An arginine in a loop of the bacterial ribonuclease VapC stood out at this site, meeting backbone, acidic and aromatic groups from the CDR3 of a starting nanobody. The rest of the site was mostly helical, with hydrophobic side chains lying among charged ones. All structures and binding outcomes here were computed by a prediction model, and none was measured.

Target sequence: MNKFVLDASVVLAFLNREPGFETIAALLEEAAISAVNVAEAATKLADKGANRIQETIRELKLEIMDFDEHLAYRAAALRRATRKTGLSLGDRACLATAQKLGVPAVTADRKWAQLRLDVEIQVVR

Starting nanobody: QLQLVESGGGLVQAGGSMRLSCAASRNVPATLIGWHRQAPGKQRELVAKILHRRIEYADSVKGRFTISRDNTKNTVYLQMNSLKVEDTAVYYCAALLFSDGEWYWGQGTQVTVSS

Computed backbone of the complex, before any changes:
């Protein structure tokens, strides 16, 4: 069903029509996203004064995954391996969700490429 | 700013076919775009919409109407087959431009289906 978990940076790159957004559009058809990353993307849109934020995100038709207690401890467990790279809680929520689903995590943030984890990471950029 | 211009409306007999076109003033491949209609005395309703490859239709038009998109021409089409008198309405092209979160609407084109 879902082949990828996206972080907020990928969603924002699509919504902002950054270079390569057509390629990202194809990813959206097969992707899930953590509710934490939805909150991050929605917050960034709100900071920019965007309207109809909830409607906009819903139209992407991503499977939004709740961030429950199990995922909270998975995200905490990722802190040690990701601390030097500076990943936020939201970044680790994305990774934990991808681990749970057994699919790659996808990001537009190139520093994720240096991570060595038991979850596959794809950088779109 | 996005401008949308509809064309192709007119009078058609029940059972007939008609194709509407919506020309966008610029390239909109990463935009939710579609068709809405408003019959006299009724609320505006969604007819069909497309985002990338994902298409949705109102139940009342499924199997009879087809939305398609030509990104090289910045144009979205609505092919309407097996038209019924209840399809009579002003048809509007509309797009949600994700960058600003605003809906943009065309001026509408009248479709009249006579029995």
């Amino acid at each position: 069903m879902n082949k990828f978990v996206l972080d907020a940076s990928v969603v924002l790159a699509f919504l902002n029509r950054e270079p390569g957004f057509e390629t990202i559009a194809a990813l959206l058809e097969e992707a899930a996203i953590s509710a934490v990353n939805v909150a991050e993307a929605a917050t960034k849109l709100a900071d920019k004064g965007a309207n109809r934020i909830q409607e906009t995100i819903r139209e992407l038709k991503l499977e939004i995954m709740d961030f429950d207690e199990h995922l909270a401890y998975r995200a905490a467990a990722l802190r040690r391996a990701t601390r030097k790279t500076g990943l936020s809680l939201g970044d680790r929520a994305c990774l934990a969700t991808a681990q749970k689903l057994g699919v790659p995590a996808v990001t537009a943030d190139r520093k994720w490429a240096q991570l060595r984890l038991d979850v596959e990471i794809q950088v779109v950029r | 700013q996005l401008q949308l211009v509809e064309s192709g409306g007119g009078l058609v007999q029940a059972g007939g076919s008609m194709r509407l076109s919506c020309a966008a003033s610029r390239n909109v491949p990463a935009t939710l775009i579609g068709w809405h209609r408003q019959a006299p005395g009724k609320q505006r309703e969604l007819v069909a919409k497309i985002l990338h490859r994902r298409i949705e239709y109102a139940d009342s038009v499924k199997g009879r109407f087809t939305i398609s998109r030509d990104n090289t021409k910045n144009t979205v089409y609505l092919q309407m087959n097996s038209l019924k008198v209840e399809d009579t309405a002003v048809y509007y092209c509309a797009a949600l431009l994700f960058s600003d979160g605003e809906w943009y609407w065309g001026q509408g084109t009248q479709v009249t289906v006579s029995s």

Numbering is sequential along each chain, with no antibody scheme. Target residues are labeled as such, and all others are the binder's. At the start, G101, E102 and W103 surrounded that arginine, target R52, while F98 lay against target F14, L15, T56 and E59. CDR1 covered target F14 and F21, and CDR2 formed salt bridges with target E59 and K61. Each variant was made from the template, meaning the best design up to that point.

The paired edits N27→S and W103→Y had a favorable effect on predicted binding. In CDR1, N27 had only grazed target R17, and serine made no lasting contact. In CDR3, tyrosine did what tryptophan had done, resting on target R52 and hydrogen bonding to target E55. These similar contacts did not explain the gain, and neither edit could be credited alone. Both went into the template.

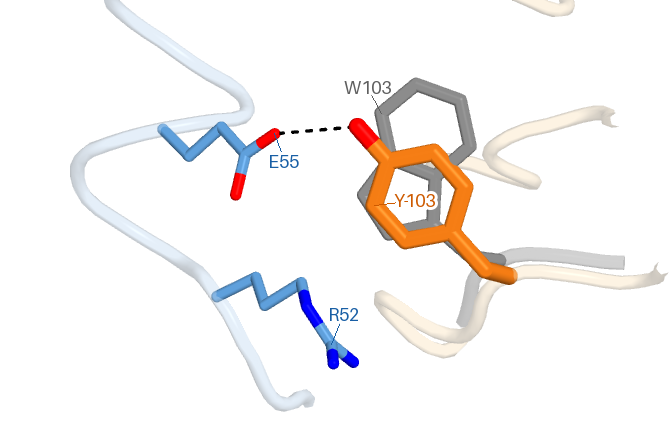
W103→Y beside target R52 and E55, with the old side chain in gray, the new one in orange and target residues in blue. Throughout, dashed lines are the polar contacts of just the one model drawn; the description keeps to bonds found in a majority of the models.

The variant with H52→A and G101→S was one to drop, predicted to bind worse. In CDR2, alanine barely reached target A25, where histidine had packed. G101 had made a backbone hydrogen bond to target R52, whereas serine bonded to target T56 and the backbone of target N51. Meanwhile, D100 lost its backbone bond to target N51 and L96 left target E55, so a shifted CDR3, thinner CDR2 packing or both may have been responsible.

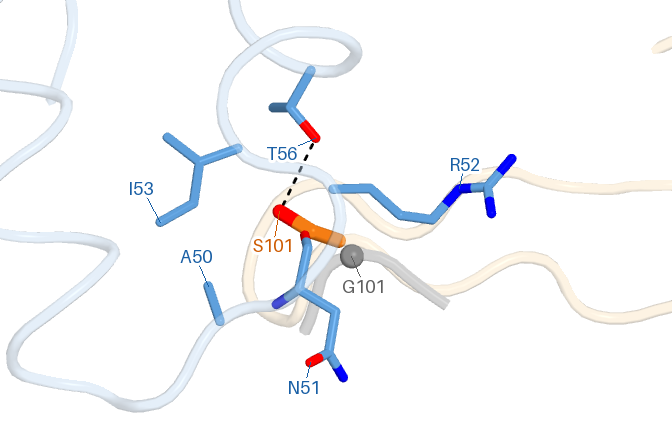
G101→S among target A50, N51, R52, I53 and T56.

According to the structural model, E102→D decreased binding, so glutamate stayed. Both acids hydrogen bonded to target N51 and formed a salt bridge with target R52, leaving no obvious cause. Aspartate is one methylene shorter and may have reached those partners with poorer geometry.

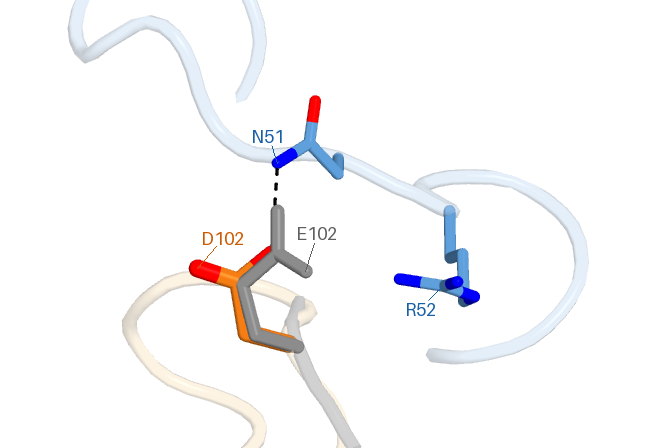
E102→D beside target N51 and R52.

Predicted binding dropped sharply with Y103→S, and the binder could no longer be placed reliably on the target. Serine retains a hydroxyl, but it has no ring to lay against target R52 and probably lacked the reach for target E55. The template kept tyrosine.

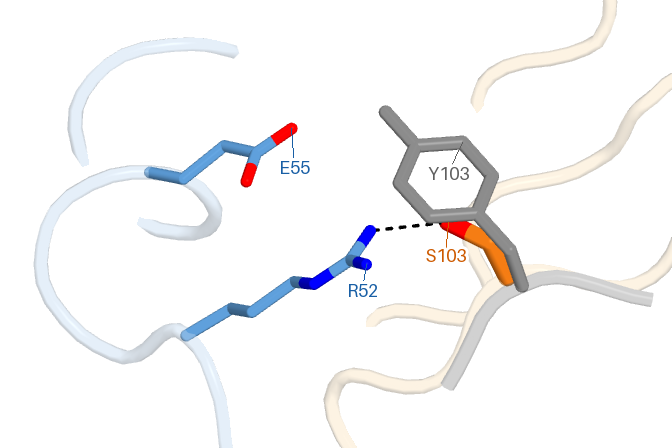
Y103→S beside target R52 and E55.

When S99→N was modeled, the complex was about as stable as before. This CDR3 serine had brushed target L15, K48 and A50, and asparagine added only a light touch on target N16. Elsewhere, R54 gained a bond to the backbone of target L28, and Y103 replaced L96 in packing against target E55. The edit was not carried forward.

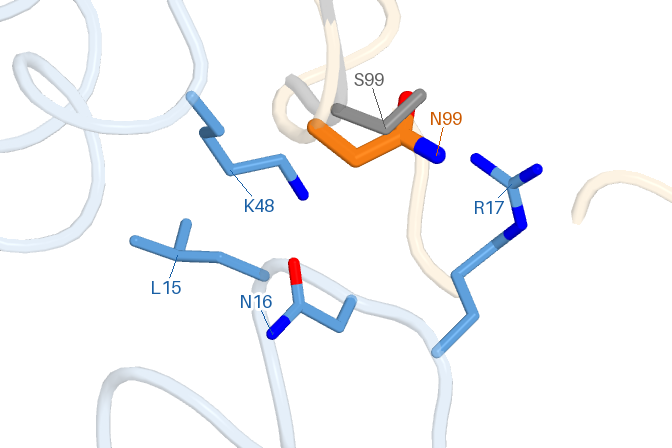
S99→N near target L15, N16, R17 and K48.

The effect of L32→Y was strongly unfavorable for predicted binding, and it was discarded. This CDR1 leucine had packed against target E59, which also contacted K49 and F98. Tyrosine gave no trustworthy arrangement of the complex, plausibly because its long, rigid ring did not fit that crowded spot.

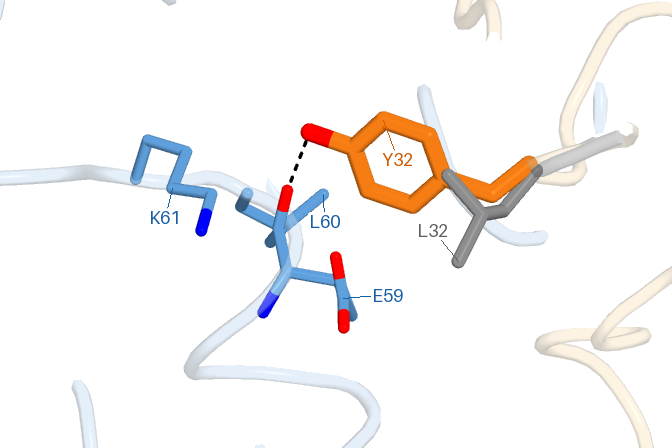
L32→Y near target E59, L60 and K61.

The variant combining H52→G and E56→D in CDR2 was set aside, with weaker binding expected. Glycine gave up most of the packing on target A25. Aspartate kept the salt bridge to target K61 and no longer sat near the like charge of target E59, while L51 gained contact with target F14. Since those changes looked harmless, the missing side chain at 52 was the likelier cause, though it was not tested alone.

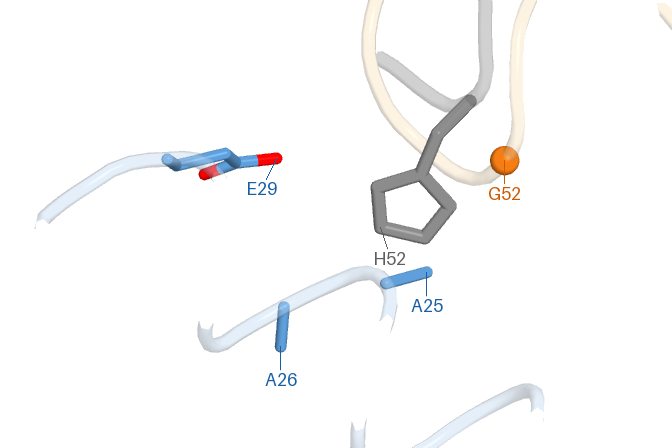
H52→G near target A25, A26 and E29.

The model indicated that A30→D with T31→W decreased binding, and neither was kept. A30 had nestled against target F14, R17 and F21, but aspartate merely skimmed target L15. Position 31 had no steady partner before or after. A charge facing aromatic rings was a plausible penalty, although the bulky tryptophan could also have disturbed CDR1.

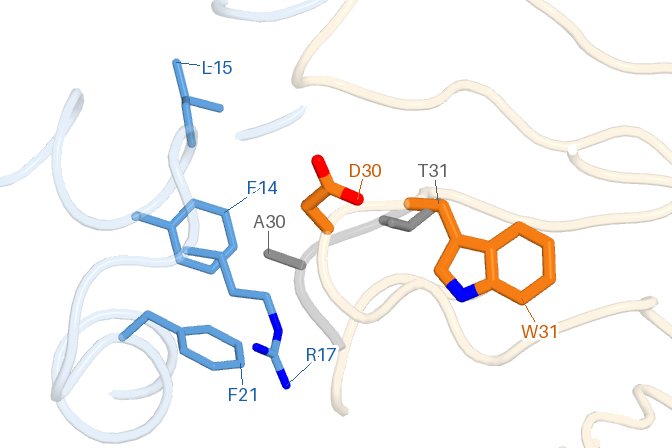
A30→D and T31→W near target F14, L15, R17 and F21.

Given E102→R, computed binding fell steeply, and no dependable bound structure emerged. Glutamate had hydrogen bonded to target N51 and paired with target R52. Reversing its charge presumably turned attraction to that arginine into repulsion. E102 stayed.

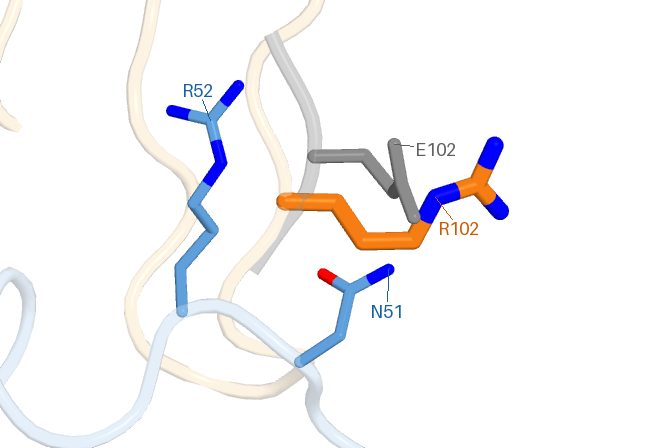
E102→R beside target N51 and R52.

When E56→D and G101→S were modeled together, the complex was greatly destabilized, and the pair was rejected. The original residues had supplied a salt bridge to target K61 and a backbone bond to target R52, but the new placement was too uncertain to read. Perturbing CDR2 and CDR3 at once may have compounded the cost.

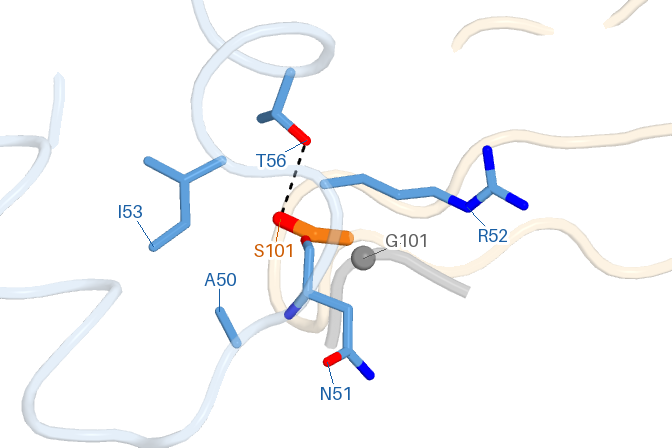
G101→S with target A50, N51, R52, I53 and T56.

On its own, G101→V was highly unfavorable for modeled binding and was left out. Glycine had brought its backbone within hydrogen bonding distance of target R52, while valine yielded no convincing complex. A branched side chain needs room and restricts backbone angles, either of which could have prevented that close approach.

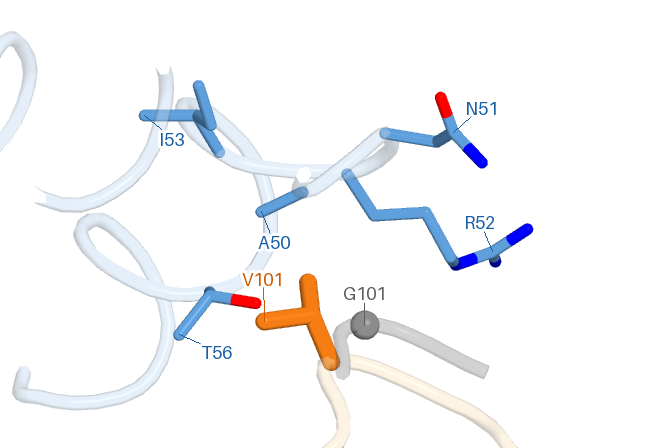
G101→V among target A50, N51, R52, I53 and T56.

The H52→L variant was a keeper, predicted to bind better. Leucine held on to target A25 and also reached target F14, suggesting that this nonpolar patch suited it better than a polar histidine. T31 gained a hydrogen bond to target R17, and R54 engaged target E29 and the backbone of target L28, although P29 slipped off target F21 and A30 stopped packing on target R17. This became the template.

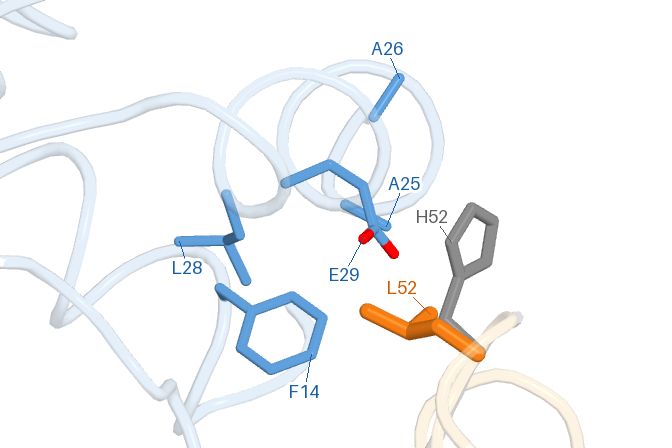
H52→L among target F14, A25, A26, L28 and E29.

According to the model, G101→E greatly decreased binding, so glycine remained. An acid might look like a natural partner for target R52, to which the glycine backbone had bonded, but the binder found no credible position. As with valine, space or backbone shape seemed to be the limit.

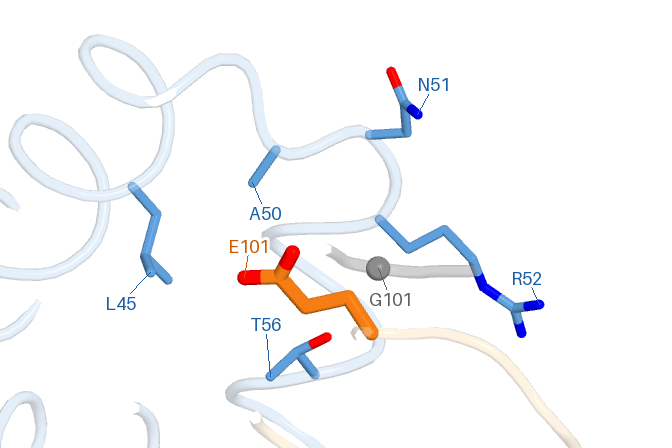
G101→E near target L45, A50, N51, R52 and T56.

With L97→D and G101→S in CDR3, expected binding dropped. L97 had lacked a regular partner, whereas aspartate formed a salt bridge with target R17, and serine again bonded to target N51 and T56. However, E102 lost its salt bridge to target R52, and D100 again lost its backbone bond to target N51. The new polar contacts apparently did not repay those losses, and the template stood.

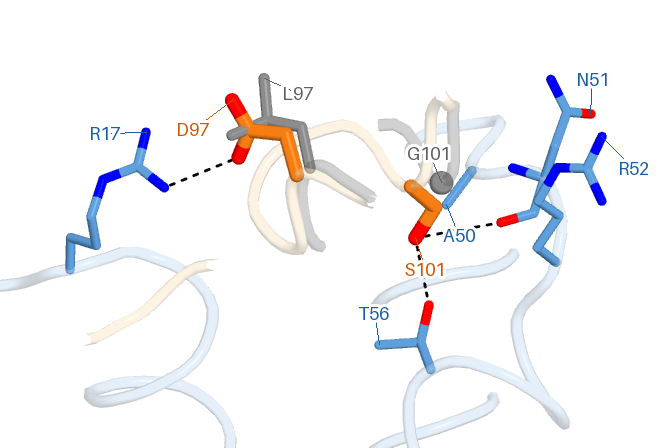
G101→S and L97→D with target R17, A50, N51, R52 and T56.

Modeling T31→Q left the stability of the complex essentially unaffected. Threonine's hydrogen bond to target R17 gave way to a glancing contact, and the salt bridge with target E29 passed from R54 to R53. That hydrogen bond seemed dispensable, but with nothing gained, T31 was retained.

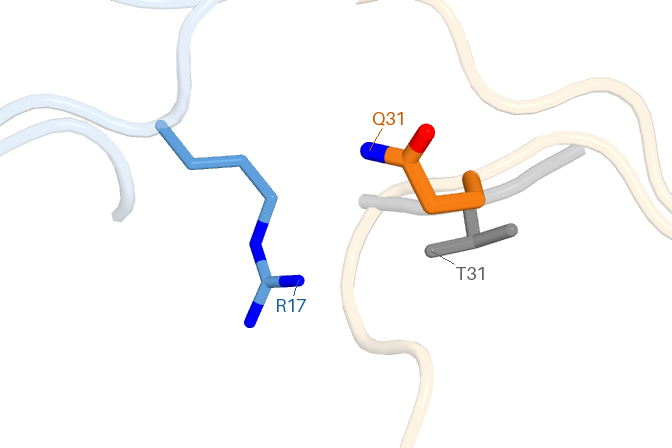
T31→Q beside target R17.

The P29→F edit was favorable for predicted binding and entered the template. Proline had by then no persistent contact, while phenylalanine spread over target F21, E22 and A25 and hydrogen bonded through its backbone to target R17. L51 also settled against target E59, though A30 left target F21 and L52 left target F14. The ring probably covered helix surface beyond proline's reach, and removing proline may have freed the CDR1 backbone.

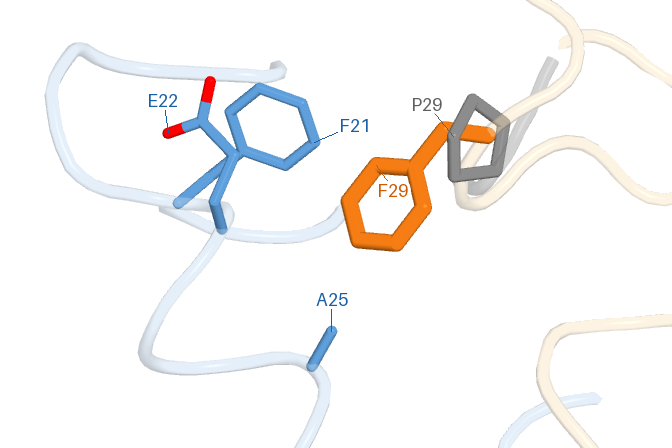
P29→F against target F21, E22 and A25.

The Y103→E variant was dropped as a weaker predicted binder. Tyrosine had packed on target R52 and E55 and hydrogen bonded to the latter. Glutamate kept the packing on target R52 and added a salt bridge, but it put a negative charge beside target E55. A neutral ring seemed better able to serve both oppositely charged neighbors.

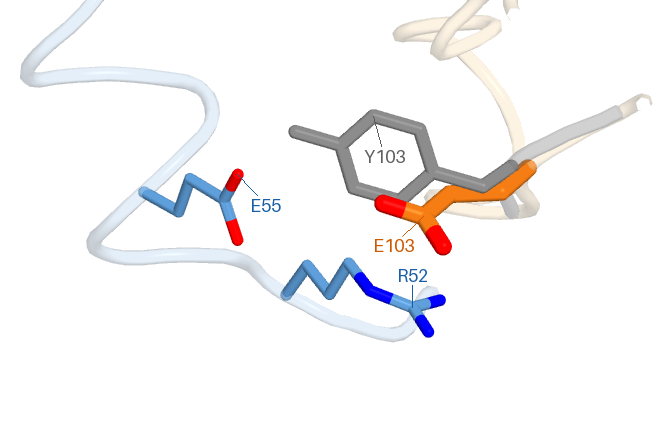
Y103→E beside target R52 and E55.

In the structural model, R54→N left binding about the same and was not adopted. This CDR2 arginine had bonded to the backbone of target L28 and L60 and leaned on target K61, whereas asparagine hardly reached target L60 and K61. The contacts did not explain the tie, though the cost of ordering and desolvating arginine may have offset its bonds.

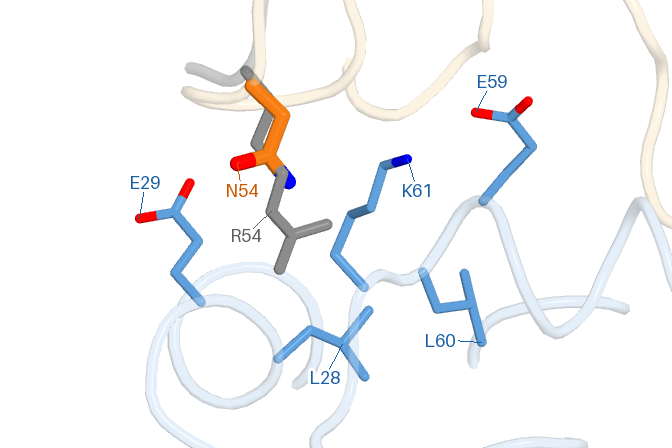
R54→N near target L28, E29, E59, L60 and K61.

Given K49→Q and S99→R, predicted binding fell far below that of the template. The K49 salt bridge to target E59 became a neutral hydrogen bond, and position 99 went from light contacts to holding a positive charge near target R17. T31 lost its bond to that arginine and L51 left target E59, despite new CDR2 bonds to target E29. Either charge change could have hurt, and neither was kept.

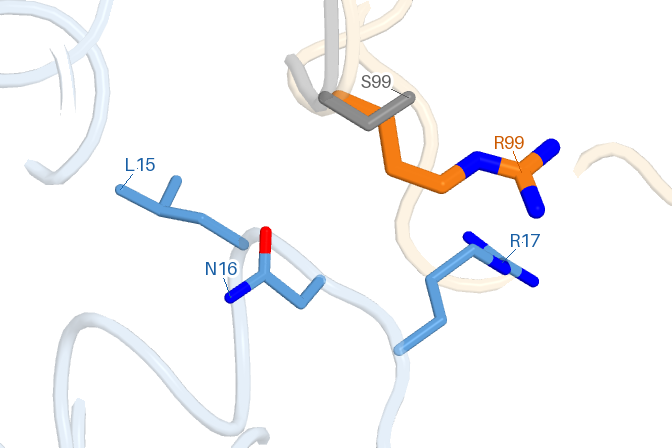
S99→R near target L15, N16 and R17.

The best design overall carried N27→S, P29→F, H52→L and W103→Y. Its predicted binding ranked far above that of the start, and its interface was modeled with confidence.

Final nanobody: QLQLVESGGGLVQAGGSMRLSCAASRSVFATLIGWHRQAPGKQRELVAKILLRRIEYADSVKGRFTISRDNTKNTVYLQMNSLKVEDTAVYYCAALLFSDGEYYWGQGTQVTVSS

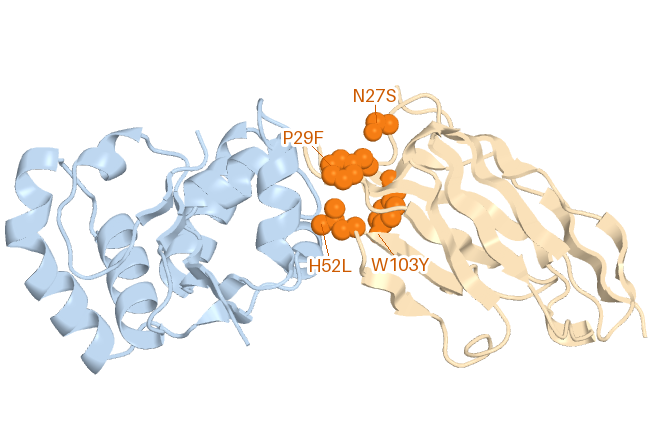
The whole final complex, with the target in pale blue, the binder in pale orange and the side chains that differ from the start as orange spheres.

Around target R52, the predictions favored glycine at 101, glutamate at 102 and an aromatic hydrogen bond donor such as tyrosine at 103. Over the helical surface around target F21 and A25, they favored hydrophobic side chains, with phenylalanine at 29 and leucine at 52. The best design also kept a small A30 against target F14, and L32 and the positive K49 against target E59. F98 bridged these regions but was never varied, while positions 31, 54 and 99 each tolerated a neutral polar replacement.

The changes to avoid, by these predictions, were a side chain at 101, a shorter acid or a positive charge at 102, a small or acidic residue at 103, and tyrosine at 32. With less certainty, since they came only in paired edits, the same went for shrinking 52 or 56, placing an acid at 30, removing the charge at 49, and bringing a positive charge near target R17.